# A nanobody against a bacterial DUF4157 protein

The target was a bacterial protein, or possibly one domain of it, containing DUF4157, a domain of unknown function.

Target sequence: MLLSYFSFRLRFSSYAQDQFEILLPLACEWAEVKEKVALENGVPLSSAQAEDAKRVGVIHPERVKIFAVPQIPIPRHPILRSAAEETQLITPATDGLTLRYGIFIKSSFLNDRRLIVHELIHTSQYEKLGGFLPFLRKYLMECITIGYPEAPMEQEAIRLSMVICADSKS

Starting nanobody sequence: QVQLQESGGGLVQPGGSLRLSCAASGSIIRIDGVGWYRQAPGKQRELVAAIAREGITLYADSVKGRFTISRDNAKNTVYLQMNSLKPEDTAVYYCTAYLLRLDVEYWGQGTQVTVSS

In silico complex, binder last:
């Protein structure tokens, strides 16, 4: 069982790595379209959320929109859908998704401050890296080679959200 | 609206070949991806092959080297050439088309492929 799991995980990682140059431009296209959807349909950050955004390093909190959805969007492009399913990056259990300034949050988690701060940290990472292509190149490669949630960019979001939400106002 | 019509299914012996066609018609907006899925009785639907508008392809491991997806843009038709067919390839095969600007996925009604001696 354990050996079989290890072999299966390595095979998926190798497969996703082999397909990476195909997947990256498709992922960027999808992300840009979905960001636009969130920006057109979402709501701006509350004052408290904007303060949290500034604390985690978001330069432009006024550009952020949160779009409450019953389910986080899964790519419908057959190639991207296959990759997302095999890597487990977006599943029915996924509660939030950040696409630069567009943040999707499952409706039942809109009051989860730690989740929202976690997603705002990804907005800060997008800003620091300079947009969809450099962010997704680094983030997806970390997830493919190291794994989710062990990827360093994901661990940064986990650790900093815990620190920020441990203050007296959490 | 886009309609998809699959054709080319049938009964074939192990080791044989079939060519499936998926013709798109209707109000044709740019199609960004086409997928072939299959579903055998009692199993979950699975992606078999896909082709992006840019020509990039993806194959399931179980069919790699045996199946080839291709496209004729003039006819708005996508093909799945299936060689060296095995009994485990027996399934209903569905064509799908994805339109990025609408974020919509269209499905055909399916065509049966049966591989049996």
């Amino acid at each position: 069982m354990l050996l079989s799991y290890f072999s299966f995980r390595l095979r998926f990682s190798s497969y996703a790595q082999d397909q990476f140059e195909i997947l990256l431009p498709l992922a960027c296209e999808w992300a840009e379209v979905k960001e636009k959807v969130a920006l057109e349909n979402g709501v701006p950050l509350s004052s408290a959320q904007a303060e949290d955004a500034k604390r985690v390093g978001v330069i432009h909190p006024e550009r952020v929109k949160i779009f409450a959805v019953p389910q986080i969007p899964i790519p419908r492009h057959p190639i991207l859908r296959s990759a997302a399913e095999e890597t487990q990056l977006i599943t029915p259990a996924t509660d939030g998704l950040t696409l630069r300034y567009g943040i999707f949050i499952k409706s039942s988690f809109l009051n989860d401050r730690r989740l929202i701060v976690h997603e705002l940290i990804h907005t800060s990472q997008y800003e620091k890296l300079g947009g969809f292509l450099p962010f997704l190149r680094k983030y997806l490669m970390e997830c493919i080679t190291i794994g989710y949630p062990e990827a360093p960019m994901e661990q940064e979001a986990i650790r900093l959200s815990m620190v920020i939400c441990a203050d007296s106002k959490s | 609206q886009v309609q998809l019509q699959e054709s080319g299914g049938g009964l074939v012996q192990p080791g044989g070949s079939l060519r499936l066609s998926c013709a798109a018609s209707g109000s044709i907006i740019r199609i960004d991806g086409v997928g072939w899925y299959r579903q055998a009785p009692g199993k979950q639907r699975e992606l078999v092959a896909a082709i992006a508008r840019e020509g990039i392809t993806l194959y399931a491991d179980s069919v790699k080297g045996r199946f080839t997806i291709s496209r004729d843009n003039a006819k708005n038709t996508v093909y799945l050439q299936m060689n060296s067919l095995k009994p485990e390839d027996t399934a209903v095969y569905y064509c799908t088309a994805y339109l990025l600007r609408l974020d919509v996925e269209y499905w055909g009604q399916g065509t049966q492929v049966t591989v049996s001696s």

The site joined two parts of the target. One was helical, running from Tyr15, Ile22 and Leu26 to Glu29, Trp30 and Lys34. The other was a loop bearing Arg76 and His77, which led into a helix at Pro78 and Ile79.

All structures and binding effects described here were computed, and none was measured. Residues are numbered sequentially along each chain, without an antibody numbering scheme. Each mutant was made from and compared with the template, the best design up to that point.

## T57I and L58F

In the binder's CDR2, Thr57 grazed target Ile22 and Ile79, while Leu58 rested against Tyr15 and Ile79. Modelled with the target, the T57I/L58F mutant was seemingly a weaker binder. Ile57 made no lasting contact, and Phe58 kept Ile79 but lost Tyr15. The rigid ring may have fitted between them less well than leucine.

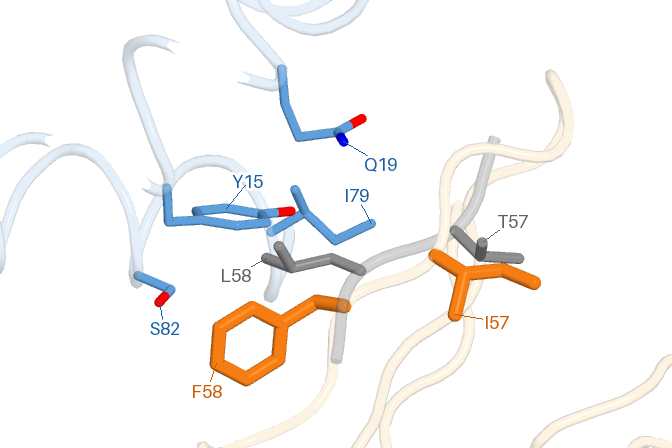
L58F and T57I near target Tyr15, Gln19, Ile79 and Ser82, with old side chains gray, new ones orange and target residues blue. Dashes in these pictures mark polar contacts in a single prediction; a bond that most other predictions lack is treated as absent in the text.

## A50W and A52I

Binder Ala50 lay against target Pro78 and Ile79, and Ala52 brushed Leu26, His77 and Ile79. After A50W and A52I, the binder was predicted to hold on far more loosely than the template. No reliable binding geometry emerged, perhaps because this close approach left no room for larger side chains.

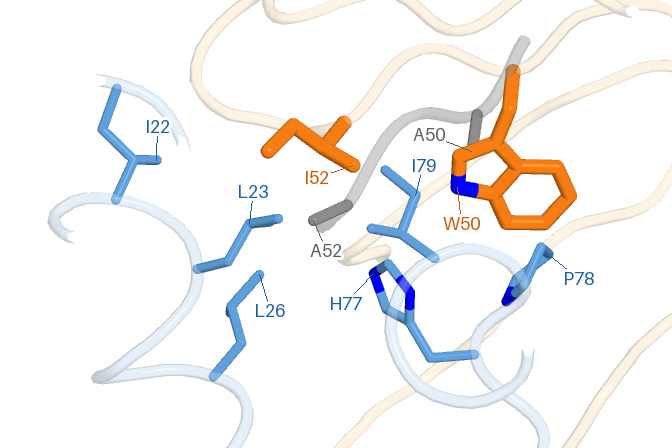
A50W and A52I near target Leu26, His77, Pro78 and Ile79.

## L100P and E105L

In CDR3, Leu100 packed against target Glu29 and Val33, and Glu105 formed a salt bridge with Arg81. With L100P and E105L in place, the binder was expected to bind far better, and this mutant became the template.

Pro100 only skimmed the same partners, while Leu105 exchanged the salt bridge for packing against target Pro78. Elsewhere, binder Arg53 paired with target Glu29, binder Glu54 left that like charge and settled against target Ile22, and binder Asp103 gained a hydrogen bond to target Trp30. A backbone hydrogen bond between binder Asp32 and target His77 disappeared. The gain probably reflected this wider reseating and could not be assigned to either swap.

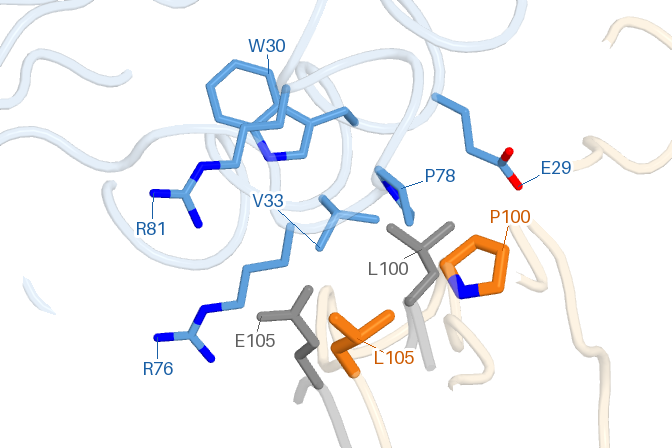
L100P and E105L near target Glu29, Val33, Pro78 and Arg81.

## A52S and P100T

Binder Ala52 lightly touched target Leu26, His77 and Ile79, as Pro100 did Glu29 and Val33. The modelled A52S/P100T mutant appeared a far weaker binder and could not be placed with confidence. Such faint contacts did not explain the loss, though a hydroxyl at 52 might have been awkward in largely nonpolar surroundings.

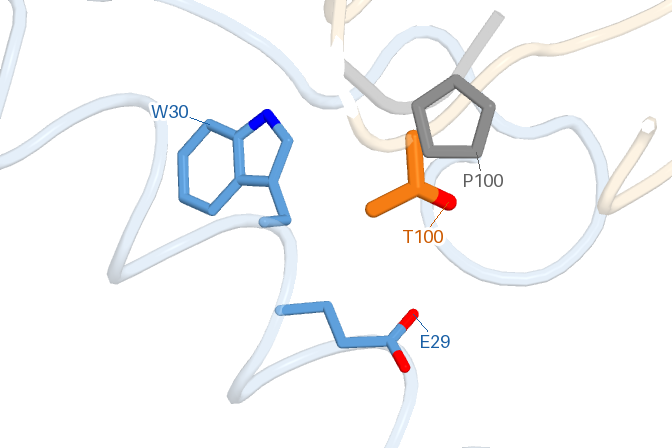
P100T beside target Glu29 and Trp30.

## D103S and L105T

Binder Asp103 nestled against target Trp30, Lys34 and Arg76, forming a salt bridge with Lys34 and hydrogen bonds to Trp30 and the Arg76 backbone. Leu105 leaned on target Pro78. After D103S and L105T, the predicted hold was far looser, and the pose was uncertain. Serine, short and uncharged, probably could not sustain the aspartate's network, although threonine also offered less nonpolar surface at 105.

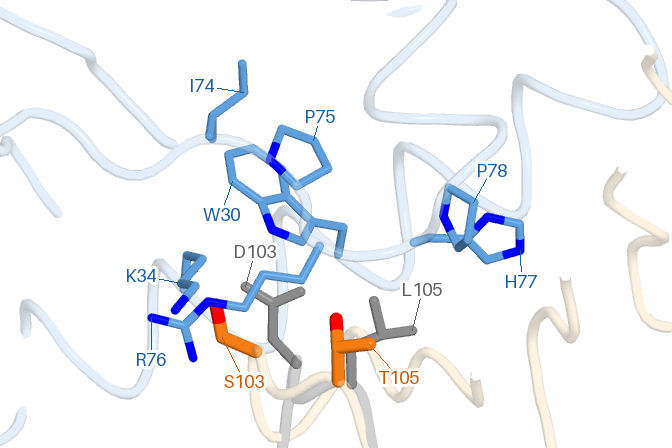
D103S and L105T, laid onto the template's pose, near target Trp30, Lys34, Arg76 and Pro78.

## G33D and I56R

Gly33, in CDR1, just reached target His77 and Pro78, while binder Ile56 packed against Ile22, Leu23 and Ile79. With G33D and I56R, the binder was expected to bind far worse, and no dependable complex was found. A charged arginine seemed ill suited to that hydrophobic patch, but this mutant alone could not separate the swaps.

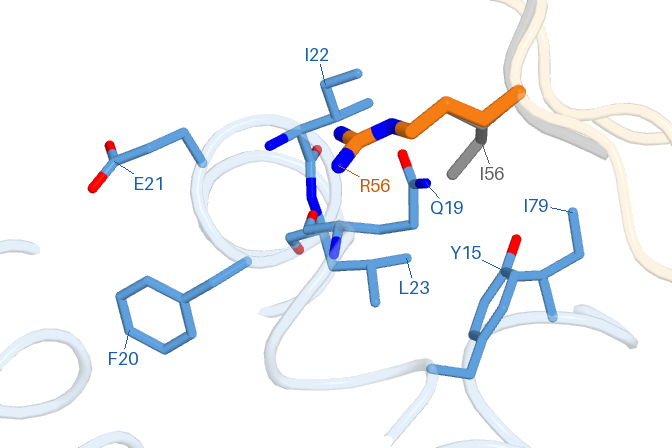
I56R, laid onto the template's pose, near target Ile22, Leu23 and Ile79.

## Y98D and L99D

Binder Tyr98 lay against target Arg76 and His77, whereas Leu99 had no persistent partner. The Y98D/L99D mutant was modelled as a far weaker binder, without a settled pose. Aspartate might have complemented the arginine's charge, but it could not supply a ring's broad surface. Two adjacent new charges may also have disturbed CDR3.

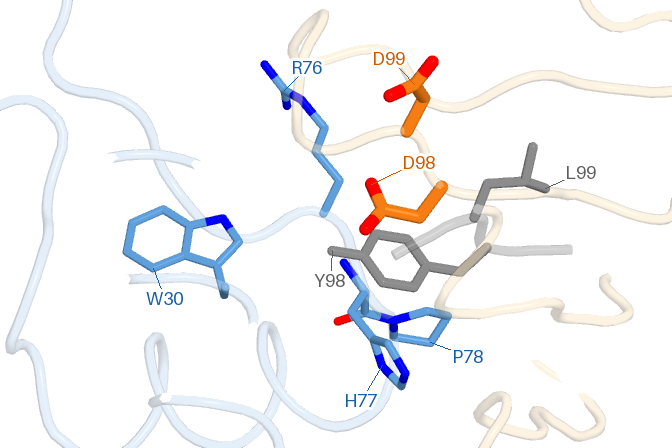
Y98D and L99D near target Trp30, Arg76, His77 and Pro78.

## E54D and Y98F

Binder Glu54 rested on target Ile22, and Tyr98 on Arg76 and His77. After E54D and Y98F, the binder was predicted to grip far more loosely, and its placement was unclear. Both swaps were conservative, removing a methylene and a hydroxyl respectively. The contacts gave no clear explanation, but a ring at 98 was apparently no guarantee.

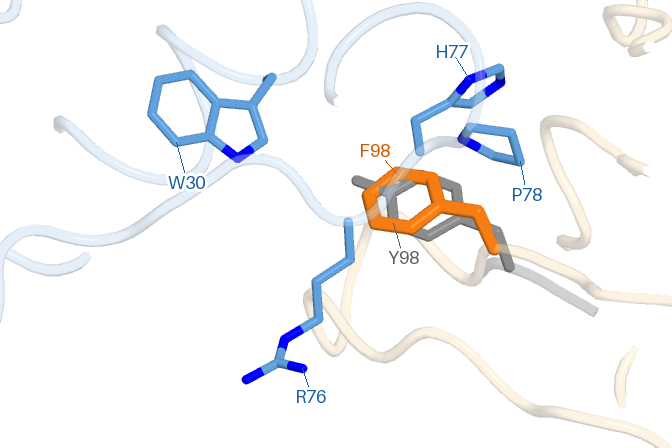
Y98F near target Trp30, Arg76, His77 and Pro78.

## G33D and V104D

Binder Gly33 made glancing contact with target His77 and Pro78, as Val104 did with Arg76. With G33D and V104D in place, the binder was expected to bind better, and the mutant became the template.

Asp33 packed against target His77 and hydrogen-bonded to it, and Asp104 formed a salt bridge with Arg76, although binder Leu105 lost its contact with Pro78. Both carboxylates seemed to complement this basic loop. Since G33D was tolerated here, I56R became the likelier cause of the earlier loss.

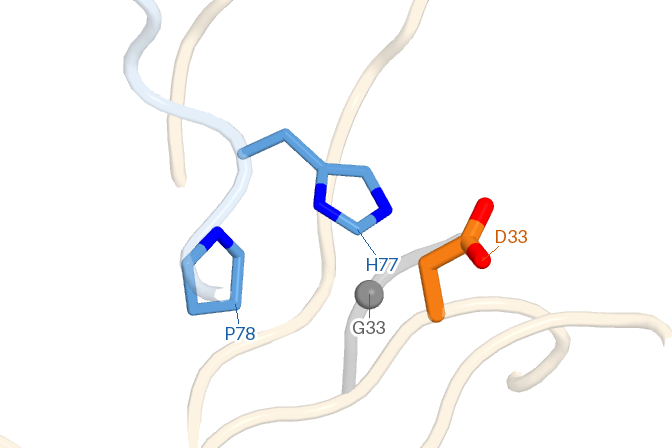
G33D beside target His77 and Pro78.

## P100K and D103Q

Binder Pro100 skimmed target Glu29 and Val33, while Asp103 maintained its network with Trp30, Lys34 and Arg76 and also touched Pro75. The P100K/D103Q mutant appeared far weaker in the model and had no trustworthy pose. Lysine might have suited target Glu29, but neutral glutamine could not preserve the salt bridge to Lys34, a plausible source of the loss.

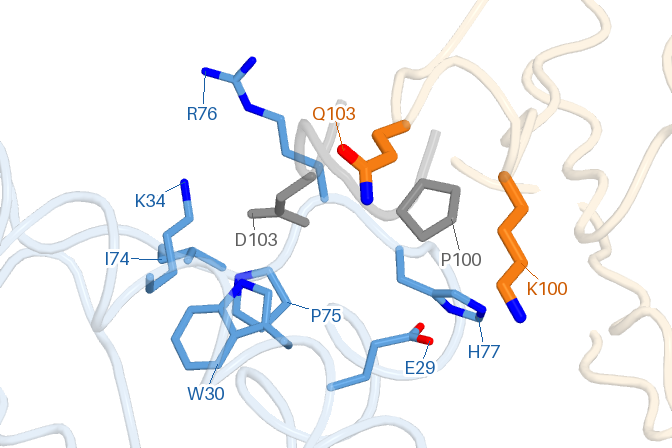
D103Q and P100K, laid onto the template's pose, near target Glu29, Trp30, Lys34 and Arg76.

## I56D and L105D

Binder Ile56 covered target Ile22 and Ile79, and Leu105 now lay against Arg76. After I56D and L105D, the computed hold was far looser, with no convincing complex. Burying a carboxylate against two isoleucines would be costly, and probably outweighed any attraction between Asp105 and the target's arginine.

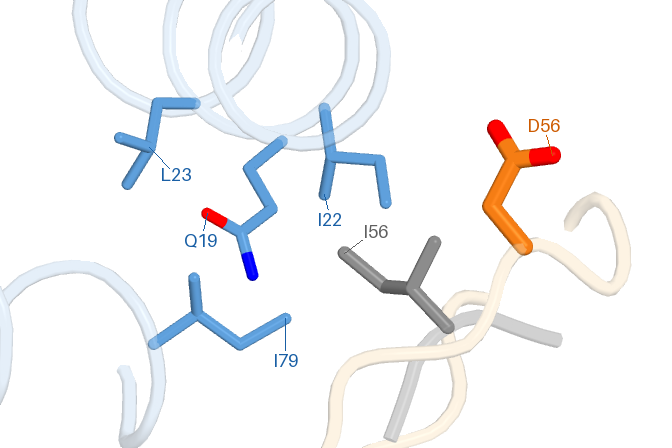
I56D near target Gln19, Ile22, Leu23 and Ile79.

## G35D and I56K

Binder Gly35 grazed target Pro78, and Ile56 sat on Ile22 and Ile79. With G35D and I56K, the binder was expected to bind far worse, and its position was unresolved. Like arginine and aspartate before it, lysine brought charge to a nonpolar patch. Asp35 may also have crowded the target's proline.

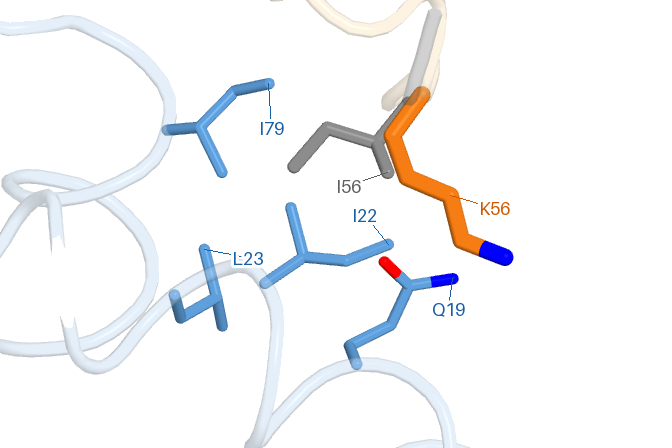
I56K, laid onto the template's pose, near target Gln19, Ile22, Leu23 and Ile79.

## L58M and P100Y

Binder Leu58 packed against target Ile79, while Pro100 lightly met Glu29 and Val33. The modelled L58M/P100Y mutant was seemingly a far weaker binder, lacking a reliable pose. Flexible methionine may have packed less snugly, or the tyrosine ring may have fitted poorly against the helix; the contacts did not settle which.

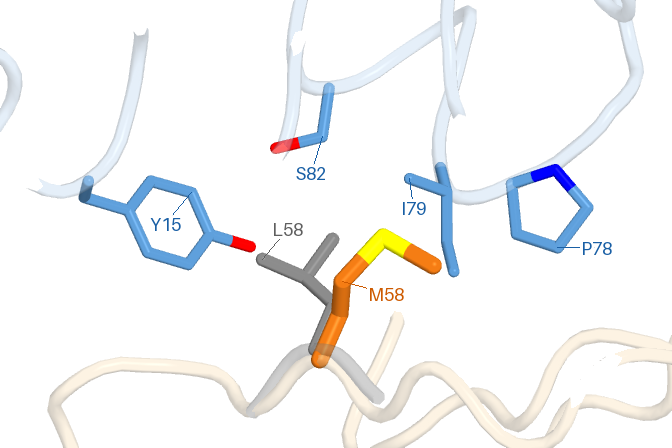
L58M, laid onto the template's pose, near target Tyr15, Pro78, Ile79 and Ser82.

## D103E and D104T

Binder Asp103 linked target Trp30, Lys34 and the Arg76 backbone, while Asp104 paired with the Arg76 side chain. After D103E and D104T, the binder was predicted to hold far more loosely, and no firm arrangement emerged. Glutamate kept the charge but may have been too long for the network, while threonine could not form the neighbouring salt bridge.

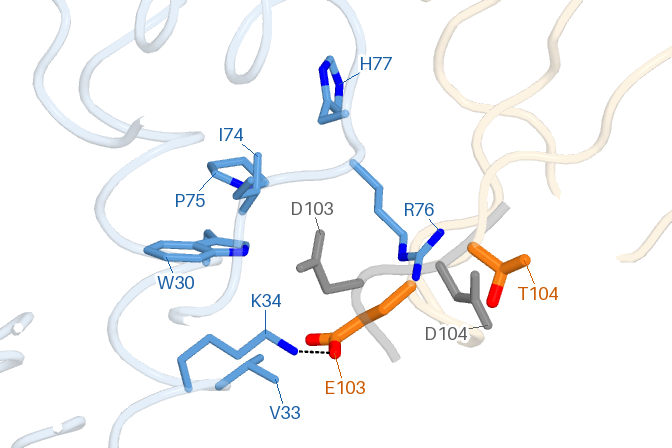
D103E and D104T near target Trp30, Lys34, Pro75 and Arg76.

## I31L and P100R

Binder Ile31 had no steady partner on the target, and Pro100 only brushed Glu29 and Val33. With I31L and P100R in place, the binder was expected to bind better, and this mutant became the template.

Leu31 still made no lasting contact. Arg100 formed a salt bridge with target Glu29 and packed against Leu26, a contact that binder Arg53 lost. Arginine's long stem and charged tip seemed to suit this mixed surface, though the swap was never tested alone. The earlier lysine mutant had also lacked Asp103, so it was no fair comparison.

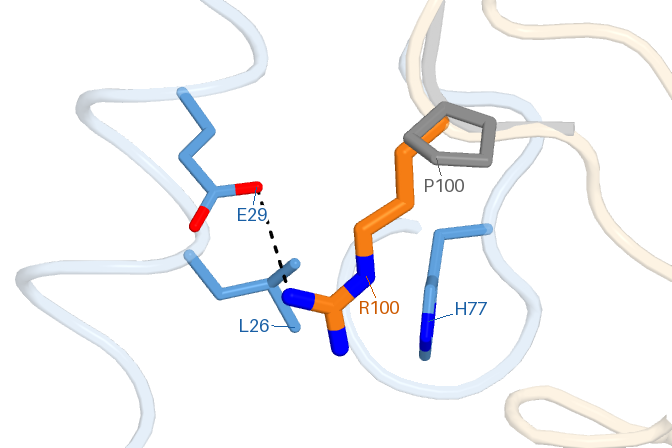
P100R near target Leu26, Glu29 and His77.

## D33Q and V34K

Binder Asp33 lay against target His77 and hydrogen-bonded to it, while Val34 grazed Pro78. The D33Q/V34K mutant was modelled as a far weaker binder and could not be docked with confidence. The longer, neutral glutamine may have missed the histidine, and lysine may have disrupted local packing.

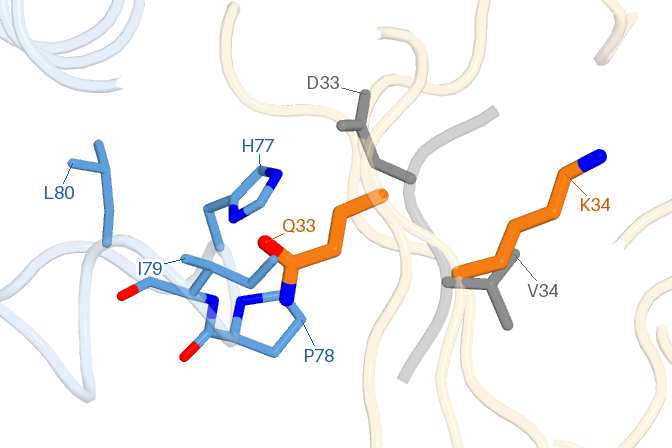
D33Q and V34K, laid onto the template's pose, near target His77, Pro78 and Ile79.

## The resulting design

The best design was the template produced by I31L and P100R. Relative to the start it carried I31L, G33D, L100R, V104D and E105L, and it was predicted to bind far better, with a confidently modelled interface.

Final sequence: QVQLQESGGGLVQPGGSLRLSCAASGSIIRLDDVGWYRQAPGKQRELVAAIAREGITLYADSVKGRFTISRDNAKNTVYLQMNSLKPEDTAVYYCTAYLRRLDDLYWGQGTQVTVSS

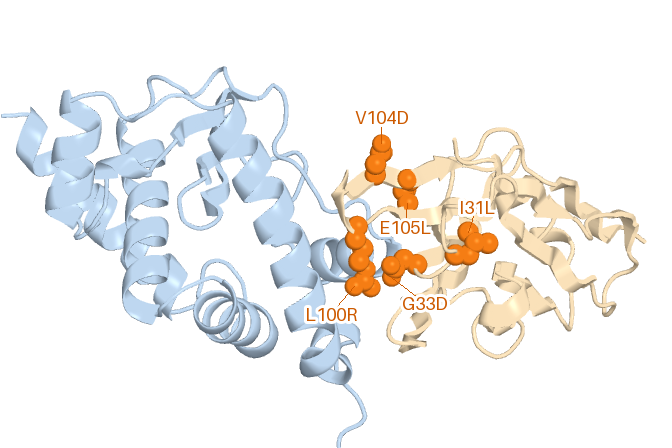
The whole final complex, with the target pale blue, the binder pale orange and side chains that differ from the start as orange spheres.

## What the target wanted

The predictions favored short acidic side chains facing the target's loop and nearby helix: binder Asp33 for His77, Asp104 for Arg76, and Asp103 for Trp30, Lys34 and the Arg76 backbone. Binder Tyr98 added packing against the same loop. At target Glu29 they favored positive charge, from binder Arg53 and Arg100, although binder Glu54, resting on target Ile22, again lay near that like charge.

On the hydrophobic side they favored aliphatic residues. Binder Ile56 covered target Ile22, Leu23 and Ile79, and Leu58 spanned Tyr15 and Ile79, beside a backbone hydrogen bond between binder Thr57 and target Tyr15. Binder Leu47 and the small Ala50 fitted against target Pro78.

The predictions argued against charge at binder position 56, larger residues at 50 and 52, and the replacements tried for Leu58, Tyr98 and Asp103, even conservative ones. Because every mutant carried two swaps, these preferences remained inferences, best supported where several substitutions pointed the same way, as at 56 and 103.